The target is a bacterial DUF493 domain-containing protein.

Target sequence: MDGHDPKDLLDFPCHYQFKAIGLADDSFRDGIVAAAGKITPVPEDAIKCSPSGKGTYQSVSLLLTLHNYQQLTDIYAAMRLVAGLKMLL

Starting nanobody: EVQLLESGGGEVQPGGSLRLSCAASGFTFVLSILSWYRQAPGKQREWVSVIALPDVTQYAESVKGRFTISRDNAKNTLYLQMSSLRAEDTAVYYCAKIDNRGGDEDYYWGQGTLVTVKP

Predicted structure:
């Protein structure tokens, strides 16, 4: 047994910030929100968008309440598939 | 205090390989978002690769398929395996810890390791 597993070190429920950087269009932003929404509700006040890369890209931040580790991994897996994604934090 | 120390840089011929290491301390490594950046002379620092939780990896288009990011959580060490190296990969490579849990991004940087791909 190794104490270096993230699911042993995180306390749930917790607030966790996902940040996706990708194309500066509505379809990328909406895709990120929809991806997270498959796993947990994404209220409008959880969403923050800002320009990046001189407006070529945007940063879509979702501050979500997670109730277990599976939700964290499921949200990352869903967001990875969104068209226009450049980097996921 | 966050400490990041890169190693493994050197000179290599085109098509060659190098493995960079970043020894980390002063933070909970396994819960951290870790990345590699690089800076060629006279250019802005650019993103190379990132590894997030649990081990979700992403790469800049220019290195995809040639570079592999990984980490050893037991040794608190981040790696970048570079293969099929090209002259345009010549740069100082930096390890970074990204902290975005407080709502704003904070970057913590190592001192860098030089990779030179001879023309």
């Amino acid at each position: 047994m190794d104490g270096h597993d993230p699911k042993d070190l995180l306390d749930f429920p917790c607030h966790y910030q996902f940040k996706a950087i990708g194309l500066a269009d509505d379809s990328f932003r909406d895709g990120i929100v929809a991806a997270a929404g498959k796993i947990t509700p994404v209220p409008e006040d959880a969403i923050k968008c800002s320009p990046s890369g001189k407006g070529t890209y945007q940063s879509v931040s979702l501050l979500l309440t997670l109730h277990n580790y599976q939700q964290l991994t499921d949200i990352y897996a869903a967001m990875r598939l969104v068209a226009g994604l450049k980097m996921l934090l | 205090e966050v400490q990041l120390l890169e190693s493994g840089g050197g000179e290599v011929q085109p098509g060659g390989s190098l493995r960079l290491s970043c020894a980390a301390s002063g933070f909970t490594f396994v819960l951290s978002i870790l990345s590699w950046y690089r800076q060629a002379p006279g250019k802005q620092r650019e993103w190379v690769s990132v590894i997030a939780l649990p081990d979700v990896t992403q790469y800049a288009e220019s290195v995809k398929g040639r570079f592999t990011i990984s980490r050893d959580n037991a040794k608190n060490t981040l790696y970048l395996q570079m293969s099929s190296l090209r002259a345009e990969d010549t740069a100082v490579y930096y390890c970074a810890k990204i902290d975005n849990r407080g709502g704003d991004e904070d970057y913590y940087w190592g001192q860098g390791t030089l990779v030179t791909v001879k023309p």

Every structure and effect described here comes from a computer prediction, and none was measured.

The first step was G103Y, in the nanobody's CDR3 (numbering runs sequentially along each chain). Gly103 had no consistent contact with the target. Predicted affinity stayed about the same, and the mutation was not kept. The tyrosine lay against target Lys48 and hydrogen-bonded to it, while its backbone bonded to target Lys19, but these additions brought no evident benefit.

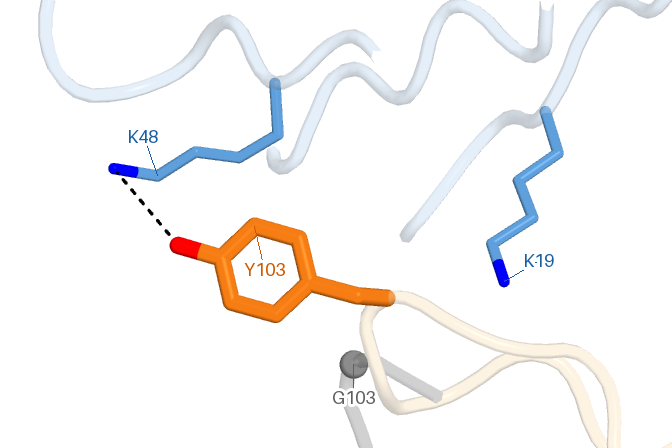
G103Y beside target Lys19 and Lys48, with the old residue in gray, the new one in orange and the target's residues in blue. In every panel, a dashed line is a polar contact in that particular model; some don't hold up in repeat predictions, and the text doesn't count them.

Next, G103V put a branched side chain on the same unengaged glycine. Computed binding hardly moved, so glycine stayed. The valine only grazed target Lys19, probably too lightly to matter, while binder Val30 picked up a contact with target Asp5.

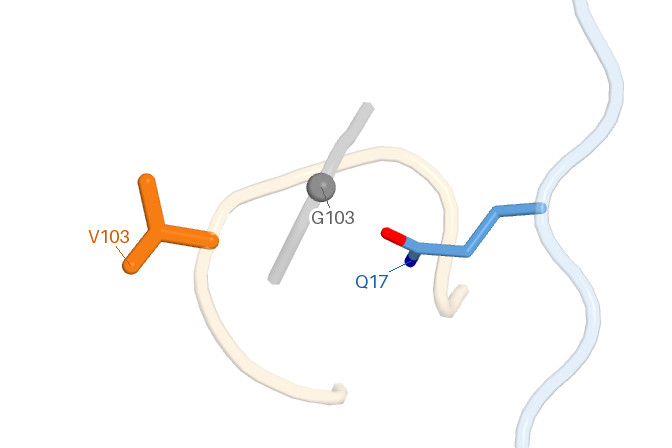
G103V, shown with target Gln17.

In CDR2, P54A replaced a proline that rested on Thr73 in a target helix. Predicted affinity was much higher, and this became the working design. Ala54 made only light contact with target Tyr69, Leu72 and Thr73. Elsewhere, binder Val30 gained a contact with target Asp5, and framework Asn73 hydrogen-bonded to the backbone of target His4. Removing the rigid proline ring may have let the whole nanobody settle more comfortably.

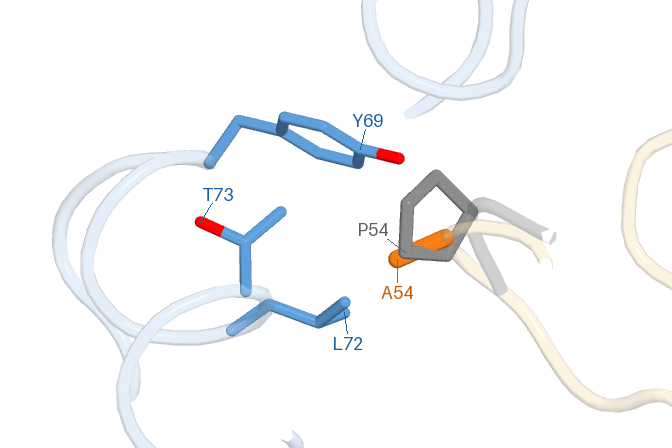
P54A with target Tyr69, Leu72 and Thr73.

G103F returned to binder Gly103, which now brushed target Gln17 and Lys19. The variant came out level in the prediction and was set aside. Like tyrosine, phenylalanine leaned on target Lys48 and made a backbone hydrogen bond to Lys19. Contact with a flexible lysine may simply be worth little here.

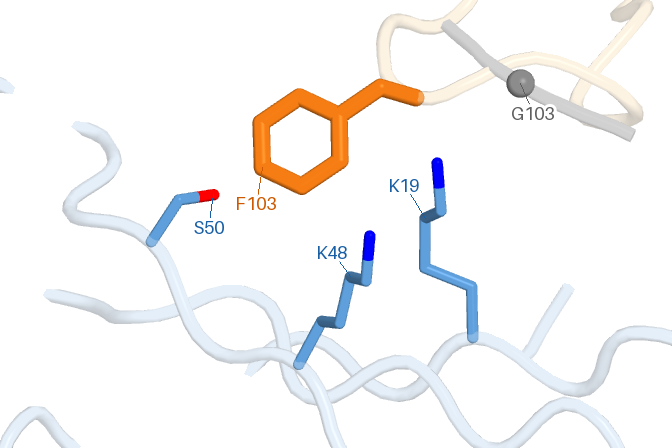
G103F near target Lys19, Lys48 and Ser50.

E105S removed a CDR3 glutamate that lay against target Lys19 and formed a salt bridge with it. Computed binding was essentially unchanged, and the working design kept its glutamate. Serine hydrogen-bonded to the same lysine, suggesting that a neutral polar partner can stand in for the charge.

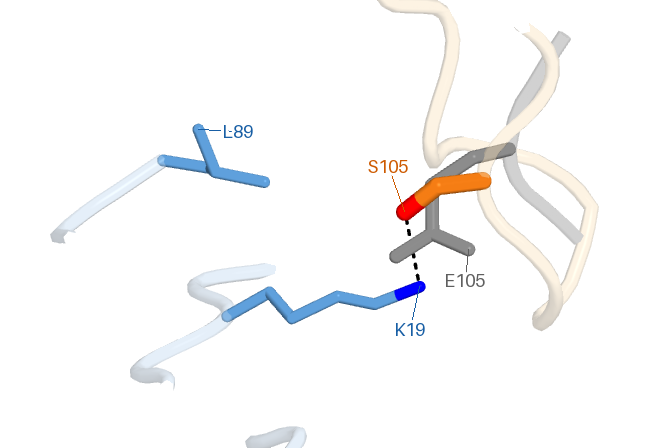
E105S alongside target Lys19 and Leu89.

With I98V, a CDR3 isoleucine touching target Leu89 lost one carbon. This made little difference to predicted affinity and was not carried forward. Valine scarcely reached the leucine, but binder Ile33 and Ala52 also lay near it and may have covered it well enough.

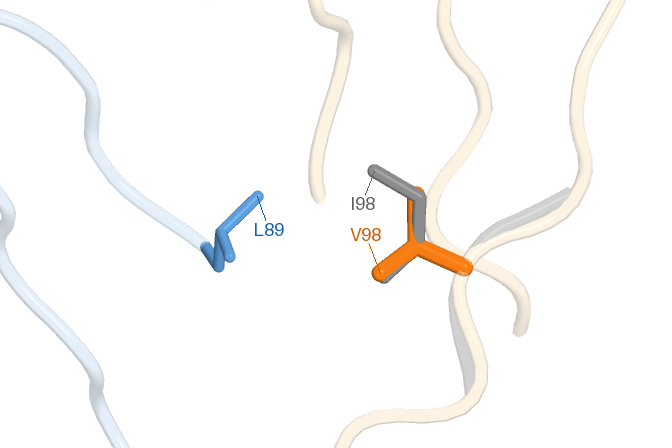
I98V and target Leu89.

The next step, Q58V, changed a CDR2 glutamine that sat against Met87 on a target strand. Computed binding went down. Valine touched target Leu88 instead, and binder Val50 lost its contact with Met87. New contacts from binder Ala54 to target Tyr69 and from binder Glu105 to target Leu89 did not compensate. A purely nonpolar side chain may be a poor partner for the strand's backbone, to which glutamine had hydrogen-bonded in the starting design.

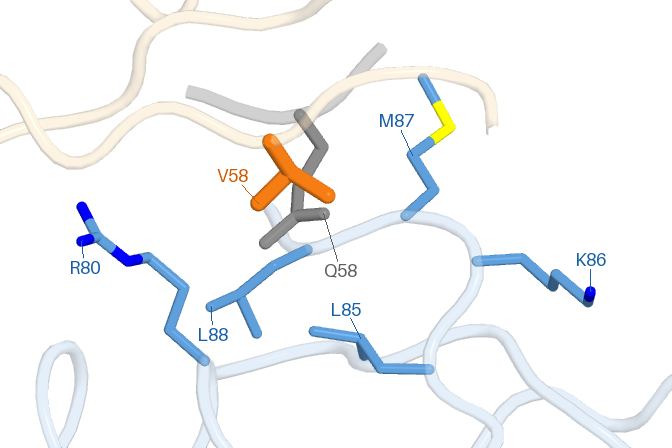
Q58V with target Arg80, Met87 and Leu88.

V56W put tryptophan in place of a CDR2 valine that rested on target Tyr76. It came out behind in the prediction. The ring reached Tyr76, Ala77 and Arg80 along the target helix, but binder Val50 again lost target Met87. The bulk probably bought local contact at the expense of the neighboring fit.

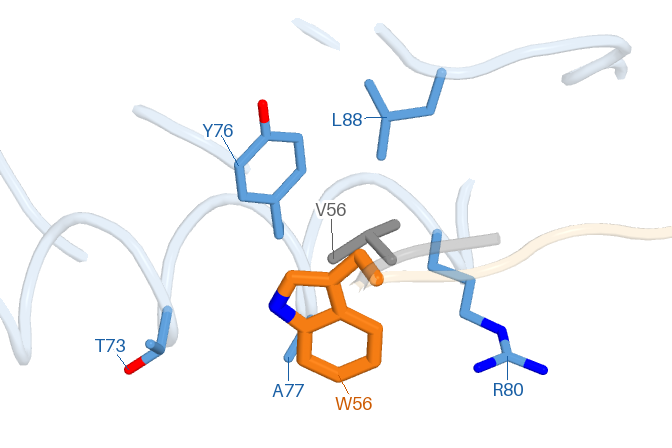
V56W beside target Tyr76, Ala77 and Arg80.

L53W tried tryptophan at another CDR2 position, where leucine nestled against target Tyr16 and Leu72. Predicted affinity was far lower. The nanobody could not be placed reliably on the target, so the new contacts are unknown. A plausible reading is that the space between strand and helix fits leucine but cannot take a double ring.

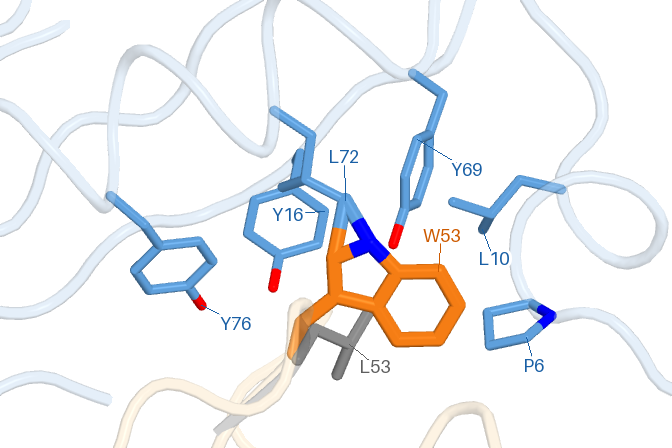
L53W among target Pro6, Tyr16 and Leu72.

Back in CDR3, R101M replaced an arginine with no lasting target contact. The result was lower predicted affinity. Methionine just skimmed target Gln17, and the contacts do not explain the loss.

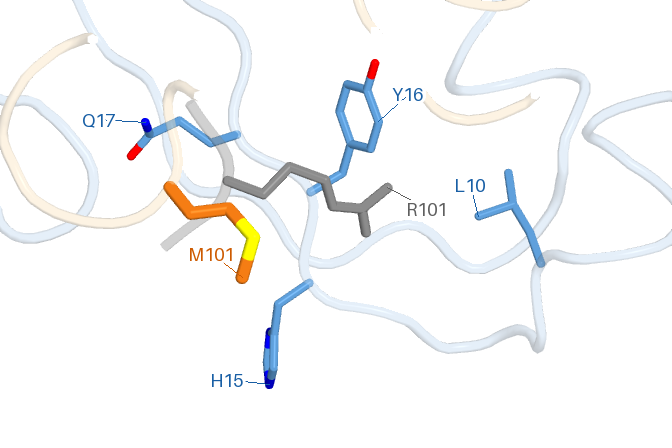
R101M near target Tyr16 and Gln17.

In CDR1, V30H changed a valine that lay against Asp5, Pro6 and Leu9 near the target's N terminus. Computed binding went down sharply, and no trustworthy arrangement of the complex emerged. Histidine is larger and more polar than valine, which likely suits the nonpolar proline and leucine surface poorly.

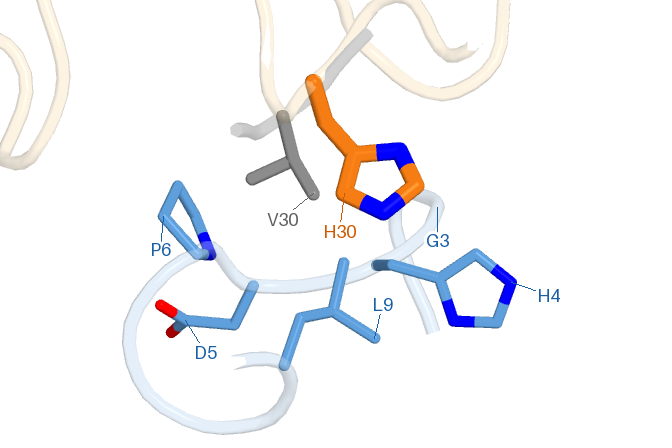
V30H with target Asp5, Pro6 and Leu9.

The working design still carried only P54A when Q58T revisited the binder glutamine beside target Met87. This variant came out far ahead in the prediction and was adopted. Threonine touched both Met87 and Leu88 and hydrogen-bonded to the Leu88 backbone. Binder Val50 also gained contact with target Leu89, and the backbone of binder Thr57 bonded to target Arg80. Threonine has nearly the shape of valine, so their opposite results point to the hydroxyl, which a short side chain may hold in place more steadily than glutamine holds its amide.

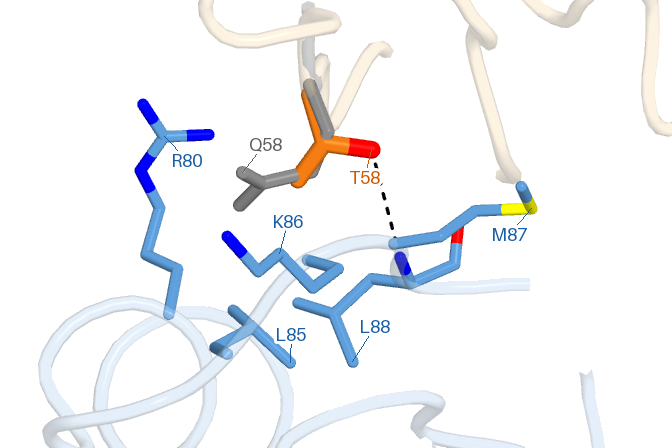
Q58T beside target Arg80, Met87 and Leu88.

A52M lengthened a CDR2 alanine tucked against target Tyr76 and Leu89. A large drop in computed binding followed. Methionine kept both contacts and added target Leu88, but binder Thr58 lost its hydrogen bond and its contact with target Met87, while binder Val50 lost target Leu89. The longer side chain seems to have wedged its neighbors away from the strand.

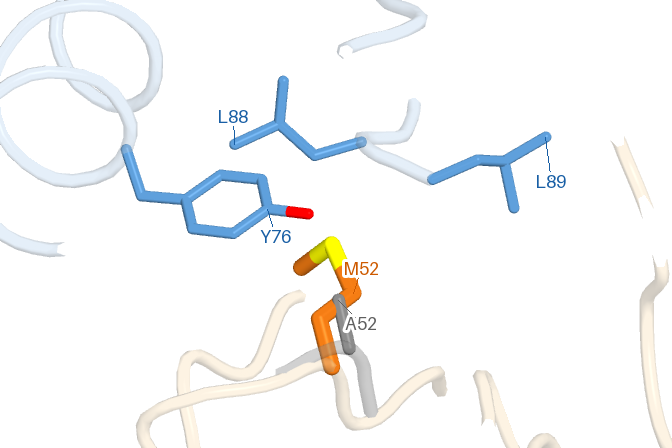
A52M with target Tyr76, Leu88 and Leu89.

R101G removed the side chain of binder Arg101, which by now lightly touched target Tyr16. Predicted affinity held roughly steady, and arginine stayed. Glycine made no consistent target contact. The arginine therefore appears dispensable in this design, making lost charge a doubtful explanation for the earlier methionine result.

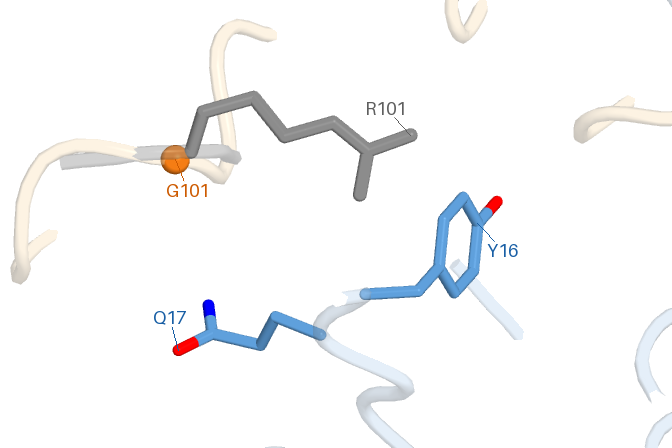
R101G near target Tyr16 and Gln17.

T58D put aspartate in place of the binder threonine that touched target Met87 and Leu88 and bonded to the latter's backbone. It fell far behind in the prediction, with no dependable placement on the target. Aspartate normally cannot donate a side-chain hydrogen bond, and burying its charge beside nonpolar residues is probably costly.

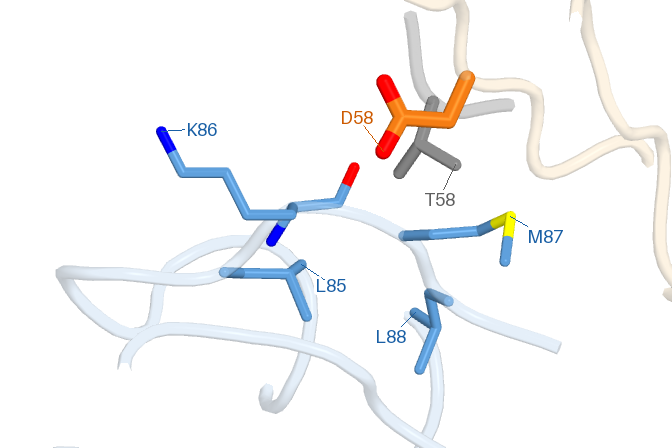
T58D alongside target Lys86, Met87 and Leu88.

V56I added one carbon to the binder valine on target Tyr76. Computed binding was about the same, so valine remained. Isoleucine kept that contact and reached target Leu88, while binder Ala54 settled against target Thr73. The position apparently tolerates modest growth, though not as much as tryptophan.

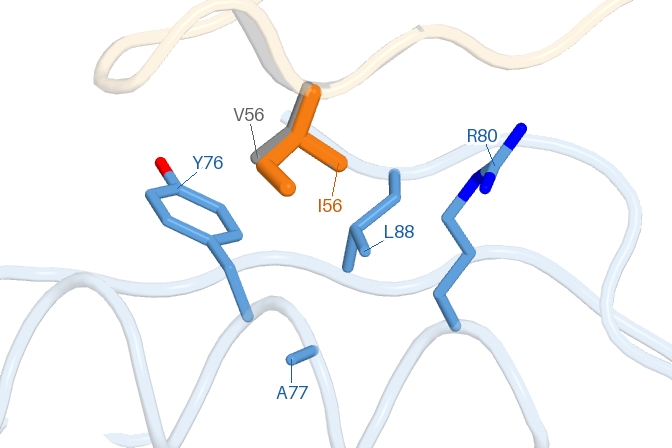
V56I with target Tyr76 and Leu88.

N100L replaced a CDR3 asparagine that lay against target Lys19, hydrogen-bonded to it and to Gln17, and also bonded to Gln17 through its backbone. Predicted affinity was higher, and the mutation joined the working design. Leucine gave up those bonds and instead rested against target Gln17, Lys19 and Leu89. Surface hydrogen bonds compete with water, so covering Leu89 and the carbon stems of the two polar residues may have been worth more.

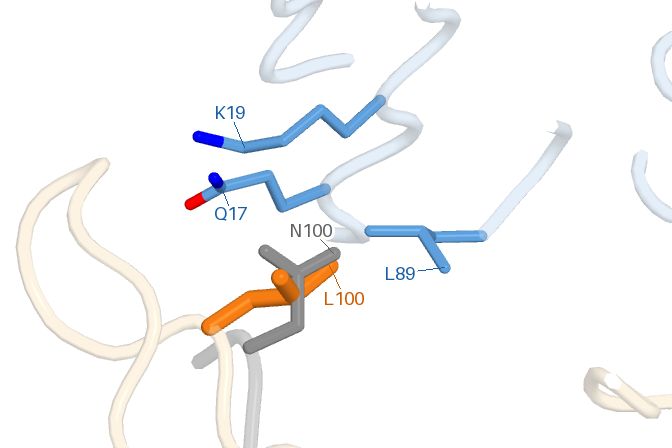
N100L beside target Gln17, Lys19 and Leu89.

The best design overall combined P54A, Q58T and N100L, and its predicted affinity was far higher than that of the start.

Final nanobody: EVQLLESGGGEVQPGGSLRLSCAASGFTFVLSILSWYRQAPGKQREWVSVIALADVTTYAESVKGRFTISRDNAKNTLYLQMSSLRAEDTAVYYCAKIDLRGGDEDYYWGQGTLVTVKP

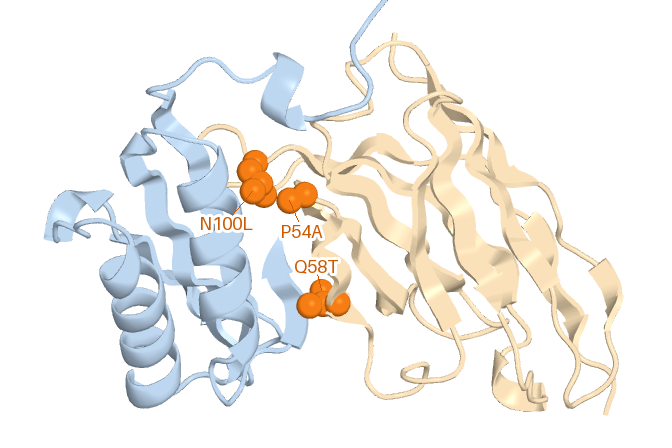
The final complex, with the target in pale blue, the nanobody in pale orange and the side chains that differ from the start as orange spheres.

For this target, the predictions favor a compact CDR2 fitted against the helix bearing Tyr76 and the strand from Met87 to Leu89. On the binder, that means alanine at 52 and 54, leucine at 53, valine or isoleucine at 56, and threonine at 58 to hydrogen-bond with the target backbone. Nonpolar side chains carry much of the rest: binder Val30 and Leu31 cover target Pro6 and Leu9, binder Trp47 meets target Met87, and binder Ile33, Val50 and Leu100 gather around target Leu89.

The predictions argue against bulky replacements at binder positions 30, 52, 53 and 56, proline at 54, valine or aspartate at 58, and methionine at 101. Extra contacts at 103 and the charge at 105 mattered little. Added contact alone was a poor guide to computed binding, especially when it disturbed the fit of CDR2 along the target strand.